Q: A phenylalanine on one strand of this target lies against the nanobody's CDR3 loop. The target is a DUF1971 domain-containing protein from an unclassified Symbiopectobacterium.

Target sequence: MMISIPENYIHKYASTFWSHDSLPELVLGIHASKPGVYGSLSVMQGAVSYQVFSAADAPMPDSETRIEAGAFWVMTPDQWQRIAPLTEDSYFMIDFFADPEVKLQGFGLNKVLNVVERGIE

Starting nanobody: QVQLVESGGGLVQAGGSLRLSCAASGFTFRSSNMYWYRQAPGKEREWVAAIVIYKENTRYADSVKGRFTISRDNAKNTVYLQMNSLKPEDTAVYYCNVNPPNSSKSQAGYWGQGTQVTVSA

Folding the sequences together gives this model.
Amino acid sequence: MMISIPENYIHKYASTFWSHDSLPELVLGIHASKPGVYGSLSVMQGAVSYQVFSAADAPMPDSETRIEAGAFWVMTPDQWQRIAPLTEDSYFMIDFFADPEVKLQGFGLNKVLNVVERGIE
Amino acid sequence: QVQLVESGGGLVQAGGSLRLSCAASGFTFRSSNMYWYRQAPGKEREWVAAIVIYKENTRYADSVKGRFTISRDNAKNTVYLQMNSLKPEDTAVYYCNVNPPNSSKSQAGYWGQGTQVTVSA
Repeated sequence: MMISIPENYIHKYASTFWSHDSLPELVLGIHASKPGVYGSLSVMQGAVSYQVFSAADAPMPDSETRIEAGAFWVMTPDQWQRIAPLTEDSYFMIDFFADPEVKLQGFGLNKVLNVVERGIE
Repeated sequence: QVQLVESGGGLVQAGGSLRLSCAASGFTFRSSNMYWYRQAPGKEREWVAAIVIYKENTRYADSVKGRFTISRDNAKNTVYLQMNSLKPEDTAVYYCNVNPPNSSKSQAGYWGQGTQVTVSA
């Protein structure tokens, strides 16, 4: 079954555009979105791997999905996940969506991700 | 359901300008990122420009930066690509692309049929 973002959800935050060498440490590590927050990973150049983990300290992902230029992937809430660039020219970004009633607080990615770091794009 | 229709292509001399339009329907336009890609004969499709709904973030491939401008008109459900200082290497079929937030169908995104741009020396 394909996963989609609920129709009534609205856009809450957009990341900056990331390249192979410009990923914030938060995204390079295993992380989770805040409750009820979906992401839409869009790849403009190259390819990335979207990885899902059973726990924040899991040594290996449970699954990996290759996302190529022109394609996107829906990131479901409450999953331990990581994005890994697969090509030197990788260029991508993430939009985040949630129920209109959800109020998100914080700076940068801390608005949408459950992490120990702050202020990262 | 999702429809994207590009227009505005044509034949132009090097140094000239063209404005492409992409009329969109079948999804919530104002909550979707819009992208332009192009494909020259015998080459892989390449990303050209992106416009993100949040704060009107725009980004461009290095080959077009400073010459091309992406914009959108939410009242008309239309995205534009203003192409200035055109070069023969800009010759390609130009496609608009969208990854709607509630799409359950495709990791490949949605594409128009394209519009031909030919730049003569």

How should the mutants be read?

A: That phenylalanine is the target's F72. Numbering runs sequentially along each chain, without an antibody scheme. All structures and effects come from calculation, not experiment. Each mutant is compared with the parent sequence, the best design so far. Changes are in the binder, and the residues they touch are the target's.

Q: What do S106D and A108V do? In CDR3, S106 grazes the target's M2 and F72, and A108 its G70 and A71.

A: Predicted affinity is about unchanged, so the parent stays. D106 holds no steady contact and V108 only brushes F72, suggesting both are peripheral here.

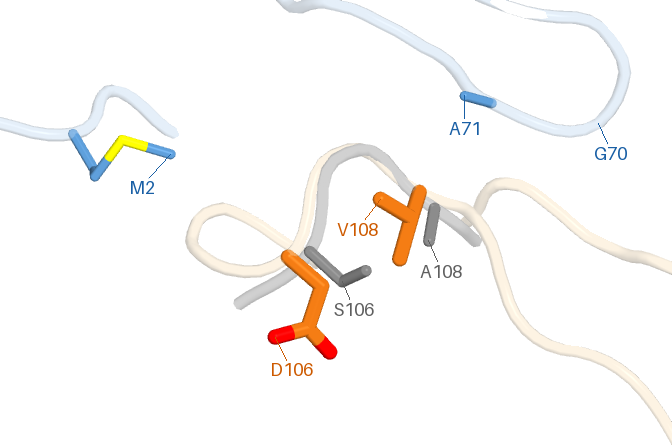
S106D and A108V near the target's M2, G70 and A71, with old side chains gray, new ones orange and target residues blue. The close-ups each come from a single predicted structure, whose polar contacts are dashed; the text follows the consensus of the predictions, so the two can differ.

Q: And R59M with N102E? R59 in CDR2 rests on F17 and hydrogen-bonds to Y91; N102 in CDR3 touches E7.

A: The calculation disfavors them. M59 keeps F17 but loses the hydrogen bond, while E102 only skims S4 and I5, possibly repelled by the acidic E7.

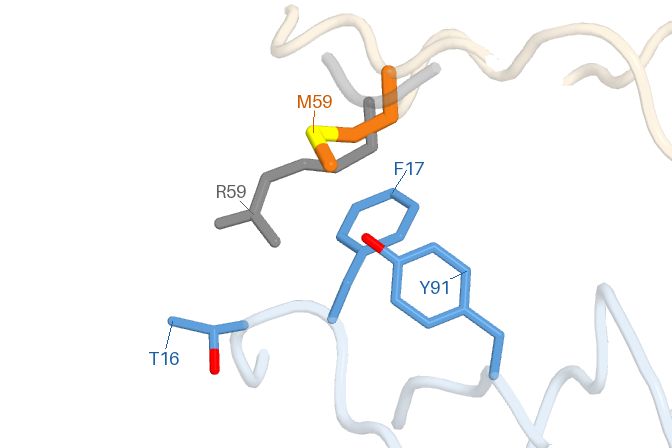
R59M beside the target's T16, F17 and Y91.

Q: Y35 in CDR1 hydrogen-bonds to S42 and lies against M44; V52 in CDR2 meets F17 and M93. What about Y35E and V52T?

A: They are strongly disfavored. No reliable binding arrangement emerges, so the new contacts are unknown. Polar groups may suit this greasy patch poorly.

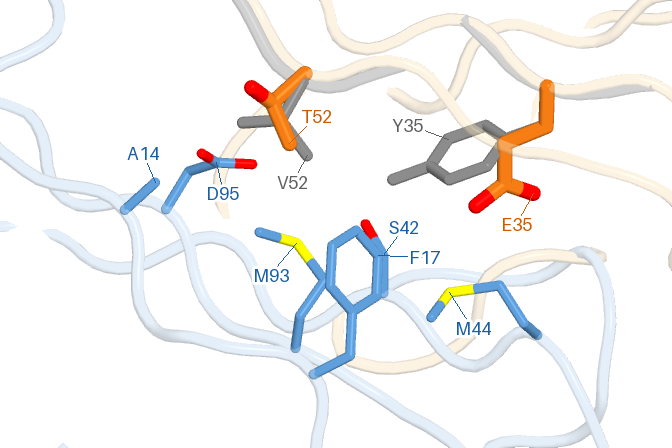
V52T and Y35E laid onto the parent's pose, near the target's F17, S42, M44 and M93.

Q: How does Y35F fare with N33Y, replacing a CDR1 residue that hydrogen-bonds to D95?

A: The pair is expected to reduce affinity. Y33 sits against M93 and D95 and F35 keeps M44, but both hydrogen bonds vanish, and the binder's I53 leaves H11. The added packing apparently cannot compensate.

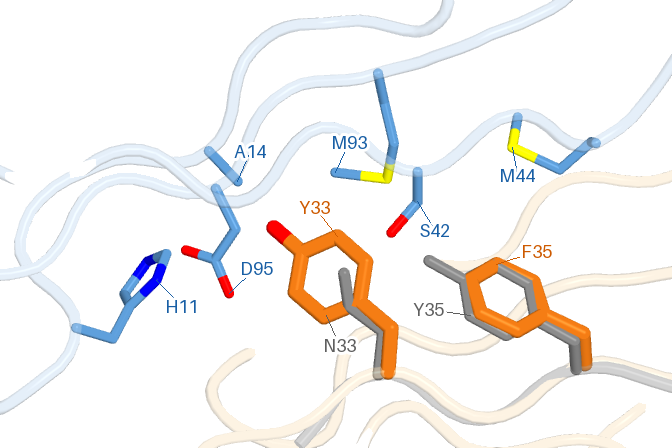
N33Y and Y35F with the target's S42, M44, M93 and D95.

Q: What about N33A with S103I, where the CDR3 serine touches F72?

A: The calculation is indifferent, and the parent stays. A33 grazes M93 and D95, I103 grazes S4, and the binder's I53 loses H11. New contacts, from its P101 to I5 and S40 and from its Q107 to A71, may offset the losses.

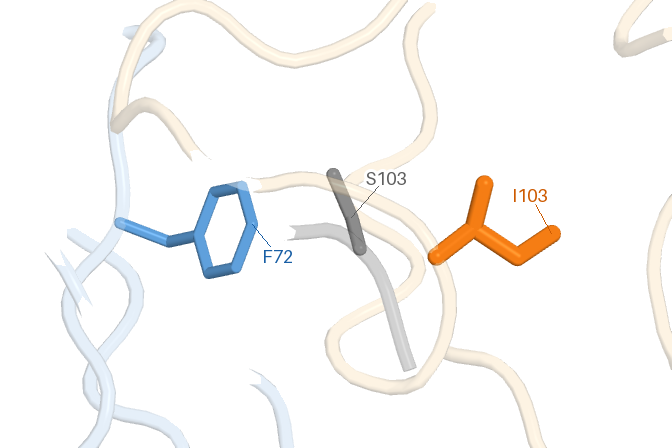
S103I near the target's F72.

Q: Suppose V52S takes away the valine against F17 and M93, and K105V replaces a CDR3 lysine grazing M2.

A: Expected affinity drops sharply. S52 has no lasting contact, and V105 only brushes M2 and F72. Although the binder's Q107 gains a bond to R66's backbone, lost hydrophobic packing at 52 probably outweighs it.

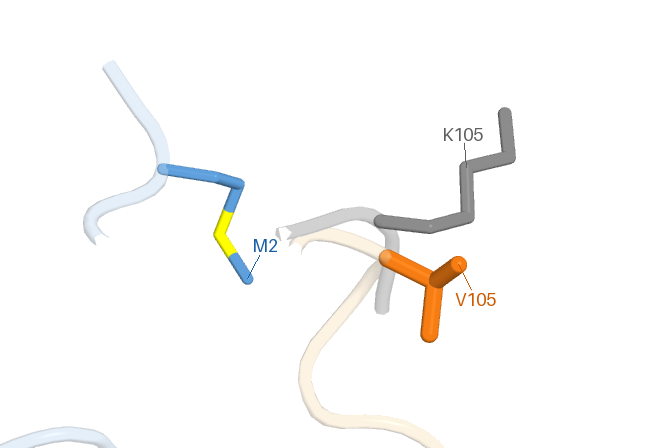
K105V near the target's M2.

Q: What of Y35I, at the S42 and M44 contact, with I53F, where CDR2 meets H11?

A: This mutant is disfavored. F53 still meets H11, but I35 scarcely reaches M44. The binder shifts, and its framework Y37 loses a bond to V43's backbone. Isoleucine may be too short at 35.

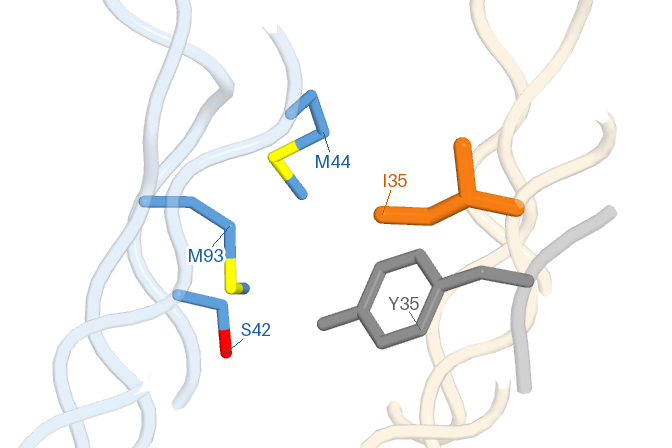
Y35I with the target's S42, M44 and M93.

Q: And V52I, again at F17 and M93, with Q107N, where CDR3 rests on W73?

A: They are expected to enhance affinity, and both enter the parent sequence. I52 keeps its partners, perhaps filling the space better. N107 retains W73, adds I67 and hydrogen-bonds to R66's backbone, while the binder's S106 settles on F72. Either change could be responsible.

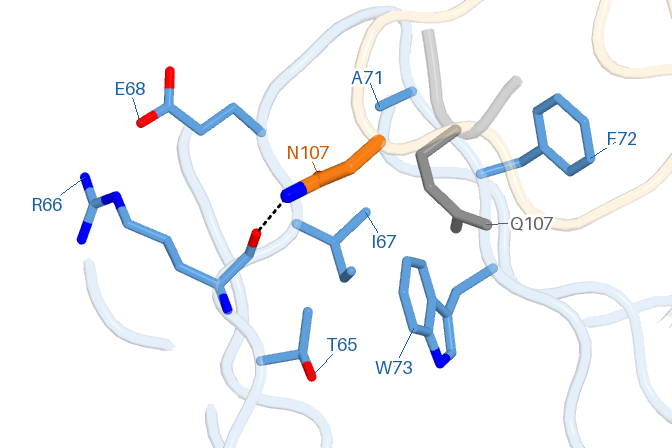
Q107N with the target's R66, I67, F72 and W73.

Q: N33 bonds to D95, and N99 in CDR3 bonds to S42 and touches F72. What if both lengthen, as N33Q and N99Q?

A: The calculation strongly disfavors that. Q33 bonds to S40 and S42 instead, and Q99 lies on A71 and F72. The binder moves, its I52 losing F17 and its I53 losing H11, so the longer amides seem to upset the fit.

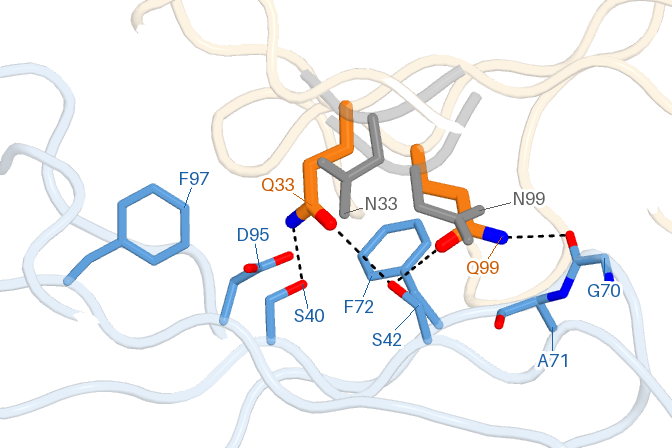
N99Q and N33Q with the target's S40, S42, F72 and D95.

Q: What follows from S104D and N107R? S104 in CDR3 touches M2, and N107 engages R66, I67 and W73.

A: Predicted affinity falls. D104 barely reaches M2. R107 meets T65, W73 and F72's backbone but loses the R66 bond, and the binder's K105 releases I3. The added charges may unsettle the loop.

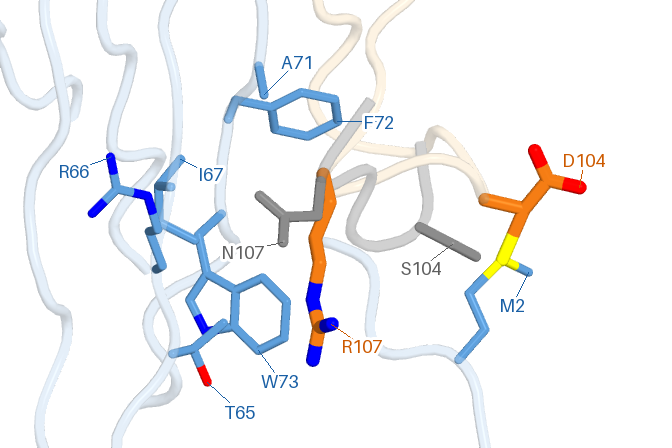
N107R and S104D with the target's M2, T65, R66 and W73.

Q: And N107E at that same position, with N102F at the E7 contact?

A: They are about neutral in the calculation and are not kept. F102 spreads over I5, P6, E7 and the target's F97, while E107 retains only W73. A gain and a loss may cancel.

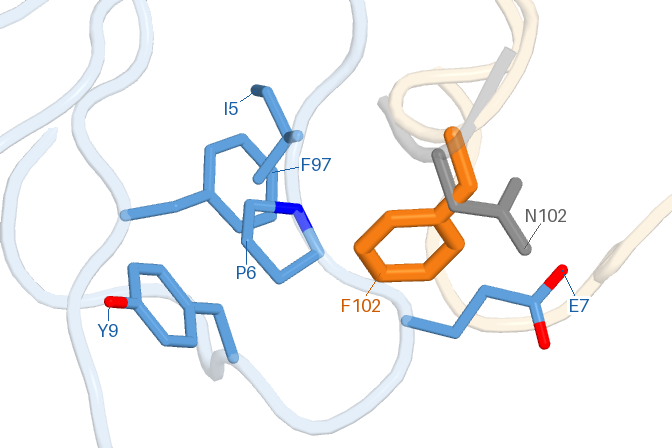
N102F with the target's I5, P6, E7 and F97.

Q: I52 touches F17 and M93, and V98 in CDR3 grazes F72. How do I52Y and V98I compare?

A: They are disfavored. Y52 additionally reaches M44, but I98 has no stable contact and the binder's N99 loses its S42 bond. The ring may crowd the interface.

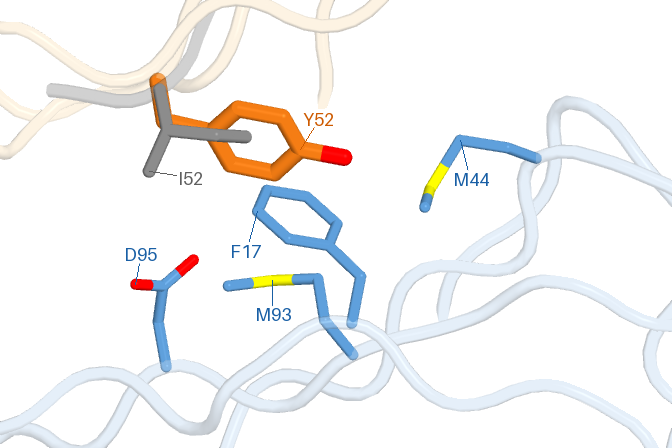
I52Y with the target's F17, M44 and M93.

Q: What about S104W and Y110D, at CDR3 residues resting on M2 and F72 respectively?

A: Reduced affinity is expected. W104 finds I3 and V74, but D110 makes no steady contact, and the binder's Y54 loses A14. Removing an aromatic partner of F72 may contribute.

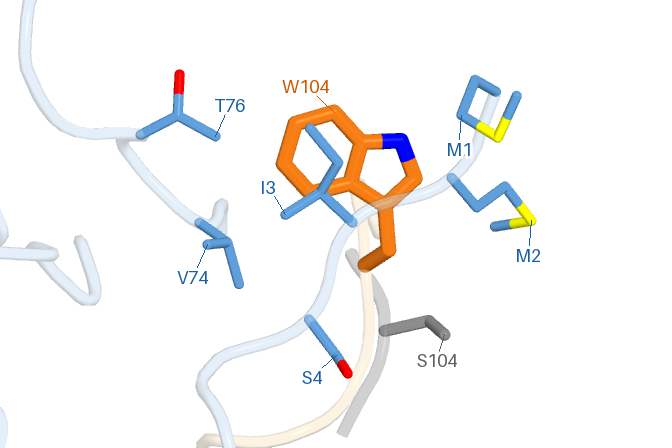
S104W with the target's M2, I3 and V74.

Q: S31 in CDR1 grazes the target's F97, and S106 now lies on F72 with a backbone hydrogen bond. What do S31F and S106A do?

A: They are heavily disfavored. F31 still only grazes F97, and A106 loses the bond and most of the F72 contact. The binder's Y37 and N107 lose bonds to V43 and R66. CDR3 may be displaced, though the contacts leave the cause unclear.

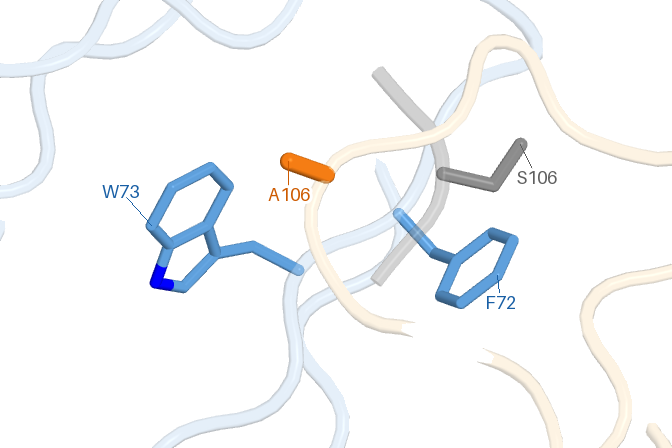
S106A beside the target's F72 and W73.

Q: And N99H, at the S42 and F72 contact, with N102Y, beside E7?

A: The calculation favors them, and both join the parent sequence. H99 keeps the S42 bond, adds one to G70's backbone, and lies against G70, A71 and F72. Y102 covers I5, P6 and E7 and bonds to Y9's backbone. Rings that both pack and hydrogen-bond seem to suit these spots.

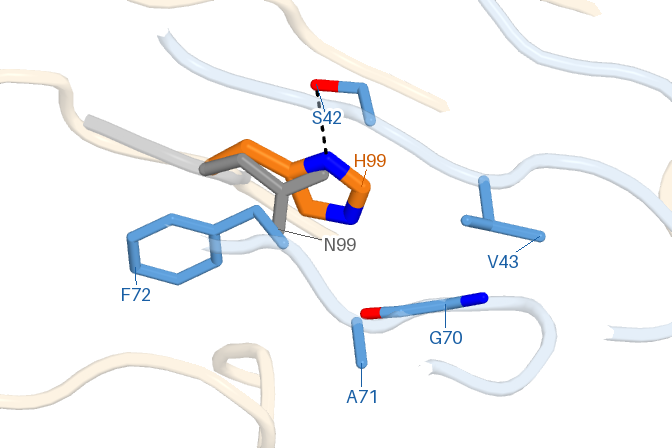
N99H with the target's S42, G70, A71 and F72.

Q: What if H99K replaces that histidine, and N107Y replaces the asparagine now touching W73 and F72's backbone?

A: Affinity is expected to decline. Y107 adds contacts with M2, I3 and V74, but K99 packs without either of histidine's hydrogen bonds. The binder's Y35 and N97 also lose bonds to S42 and G70, so a weakened polar network is a plausible cause.

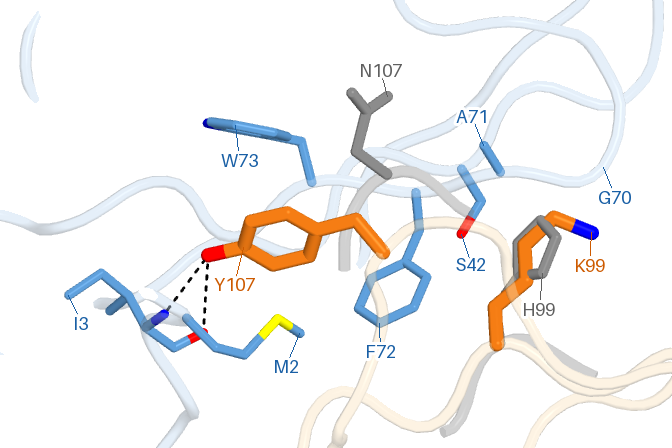
N107Y and H99K with the target's M2, S42, G70, F72 and W73.

Q: I53 touches H11 and the target's F97, and P100 in CDR3 rests on F72. How do I53M and P100Y fare?

A: They are favored and carried forward. M53 keeps both partners, while Y100 only skims F72. The binder's P101 gains packing on I5 and S40 and a backbone bond with I5, though its Y35 loses the S42 bond. Replacing proline may let the loop reseat, but neither change is isolated.

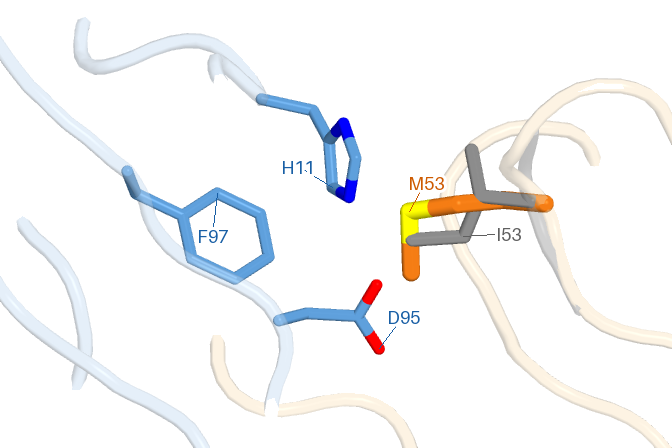
I53M with the target's H11, D95 and F97.

Q: What about I52V, at F17 and M93, with Y102P, whose tyrosine spans I5 to E7, Y9 and the target's F97?

A: The pair is expected to reduce affinity and is dropped. V52 loses M93, and P102 keeps only F97, so both smaller residues probably leave surface uncovered.

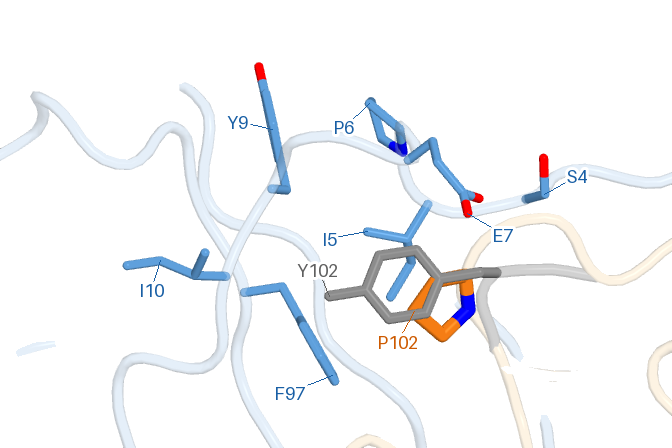
Y102P with the target's I5, P6, E7, Y9 and F97.

Q: Which design comes out best?

A: The one carrying V52I, I53M, N99H, P100Y, N102Y and Q107N. It is strongly favored over the start, with a confidently predicted interface.

Final sequence: QVQLVESGGGLVQAGGSLRLSCAASGFTFRSSNMYWYRQAPGKEREWVAAIIMYKENTRYADSVKGRFTISRDNAKNTVYLQMNSLKPEDTAVYYCNVHYPYSSKSNAGYWGQGTQVTVSA

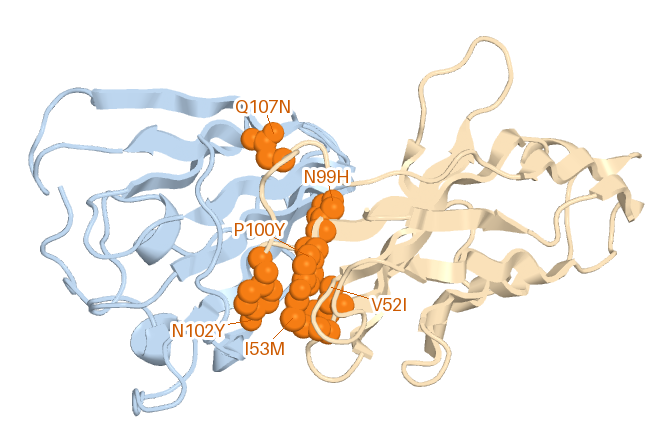
The final complex, target pale blue and binder pale orange, with side chains that differ from the start as orange spheres.

Q: What does this target want from a binder?

A: Since changes come in pairs, single preferences are inferences. The predictions favor a medium hydrophobic residue at binder position 52, against the target's F17 and M93, and tyrosine at 35 against M44. In CDR3 they favor histidine at 99, bonding to S42 and G70 beside F72; tyrosine at 102, covering I5 to E7; and asparagine at 107 against W73. Methionine at 53 covers H11, R59 rests on F17 and Y91, and framework Y37 and W47 hold the region around M44 and G70.

The predictions argue against polar or bulky residues at 52, replacing tyrosine at 35, glutamine or lysine at 99, and glutamate or proline at 102. They also do not reward large residues at 104 or 107 simply for reaching more of the target when established contacts are lost.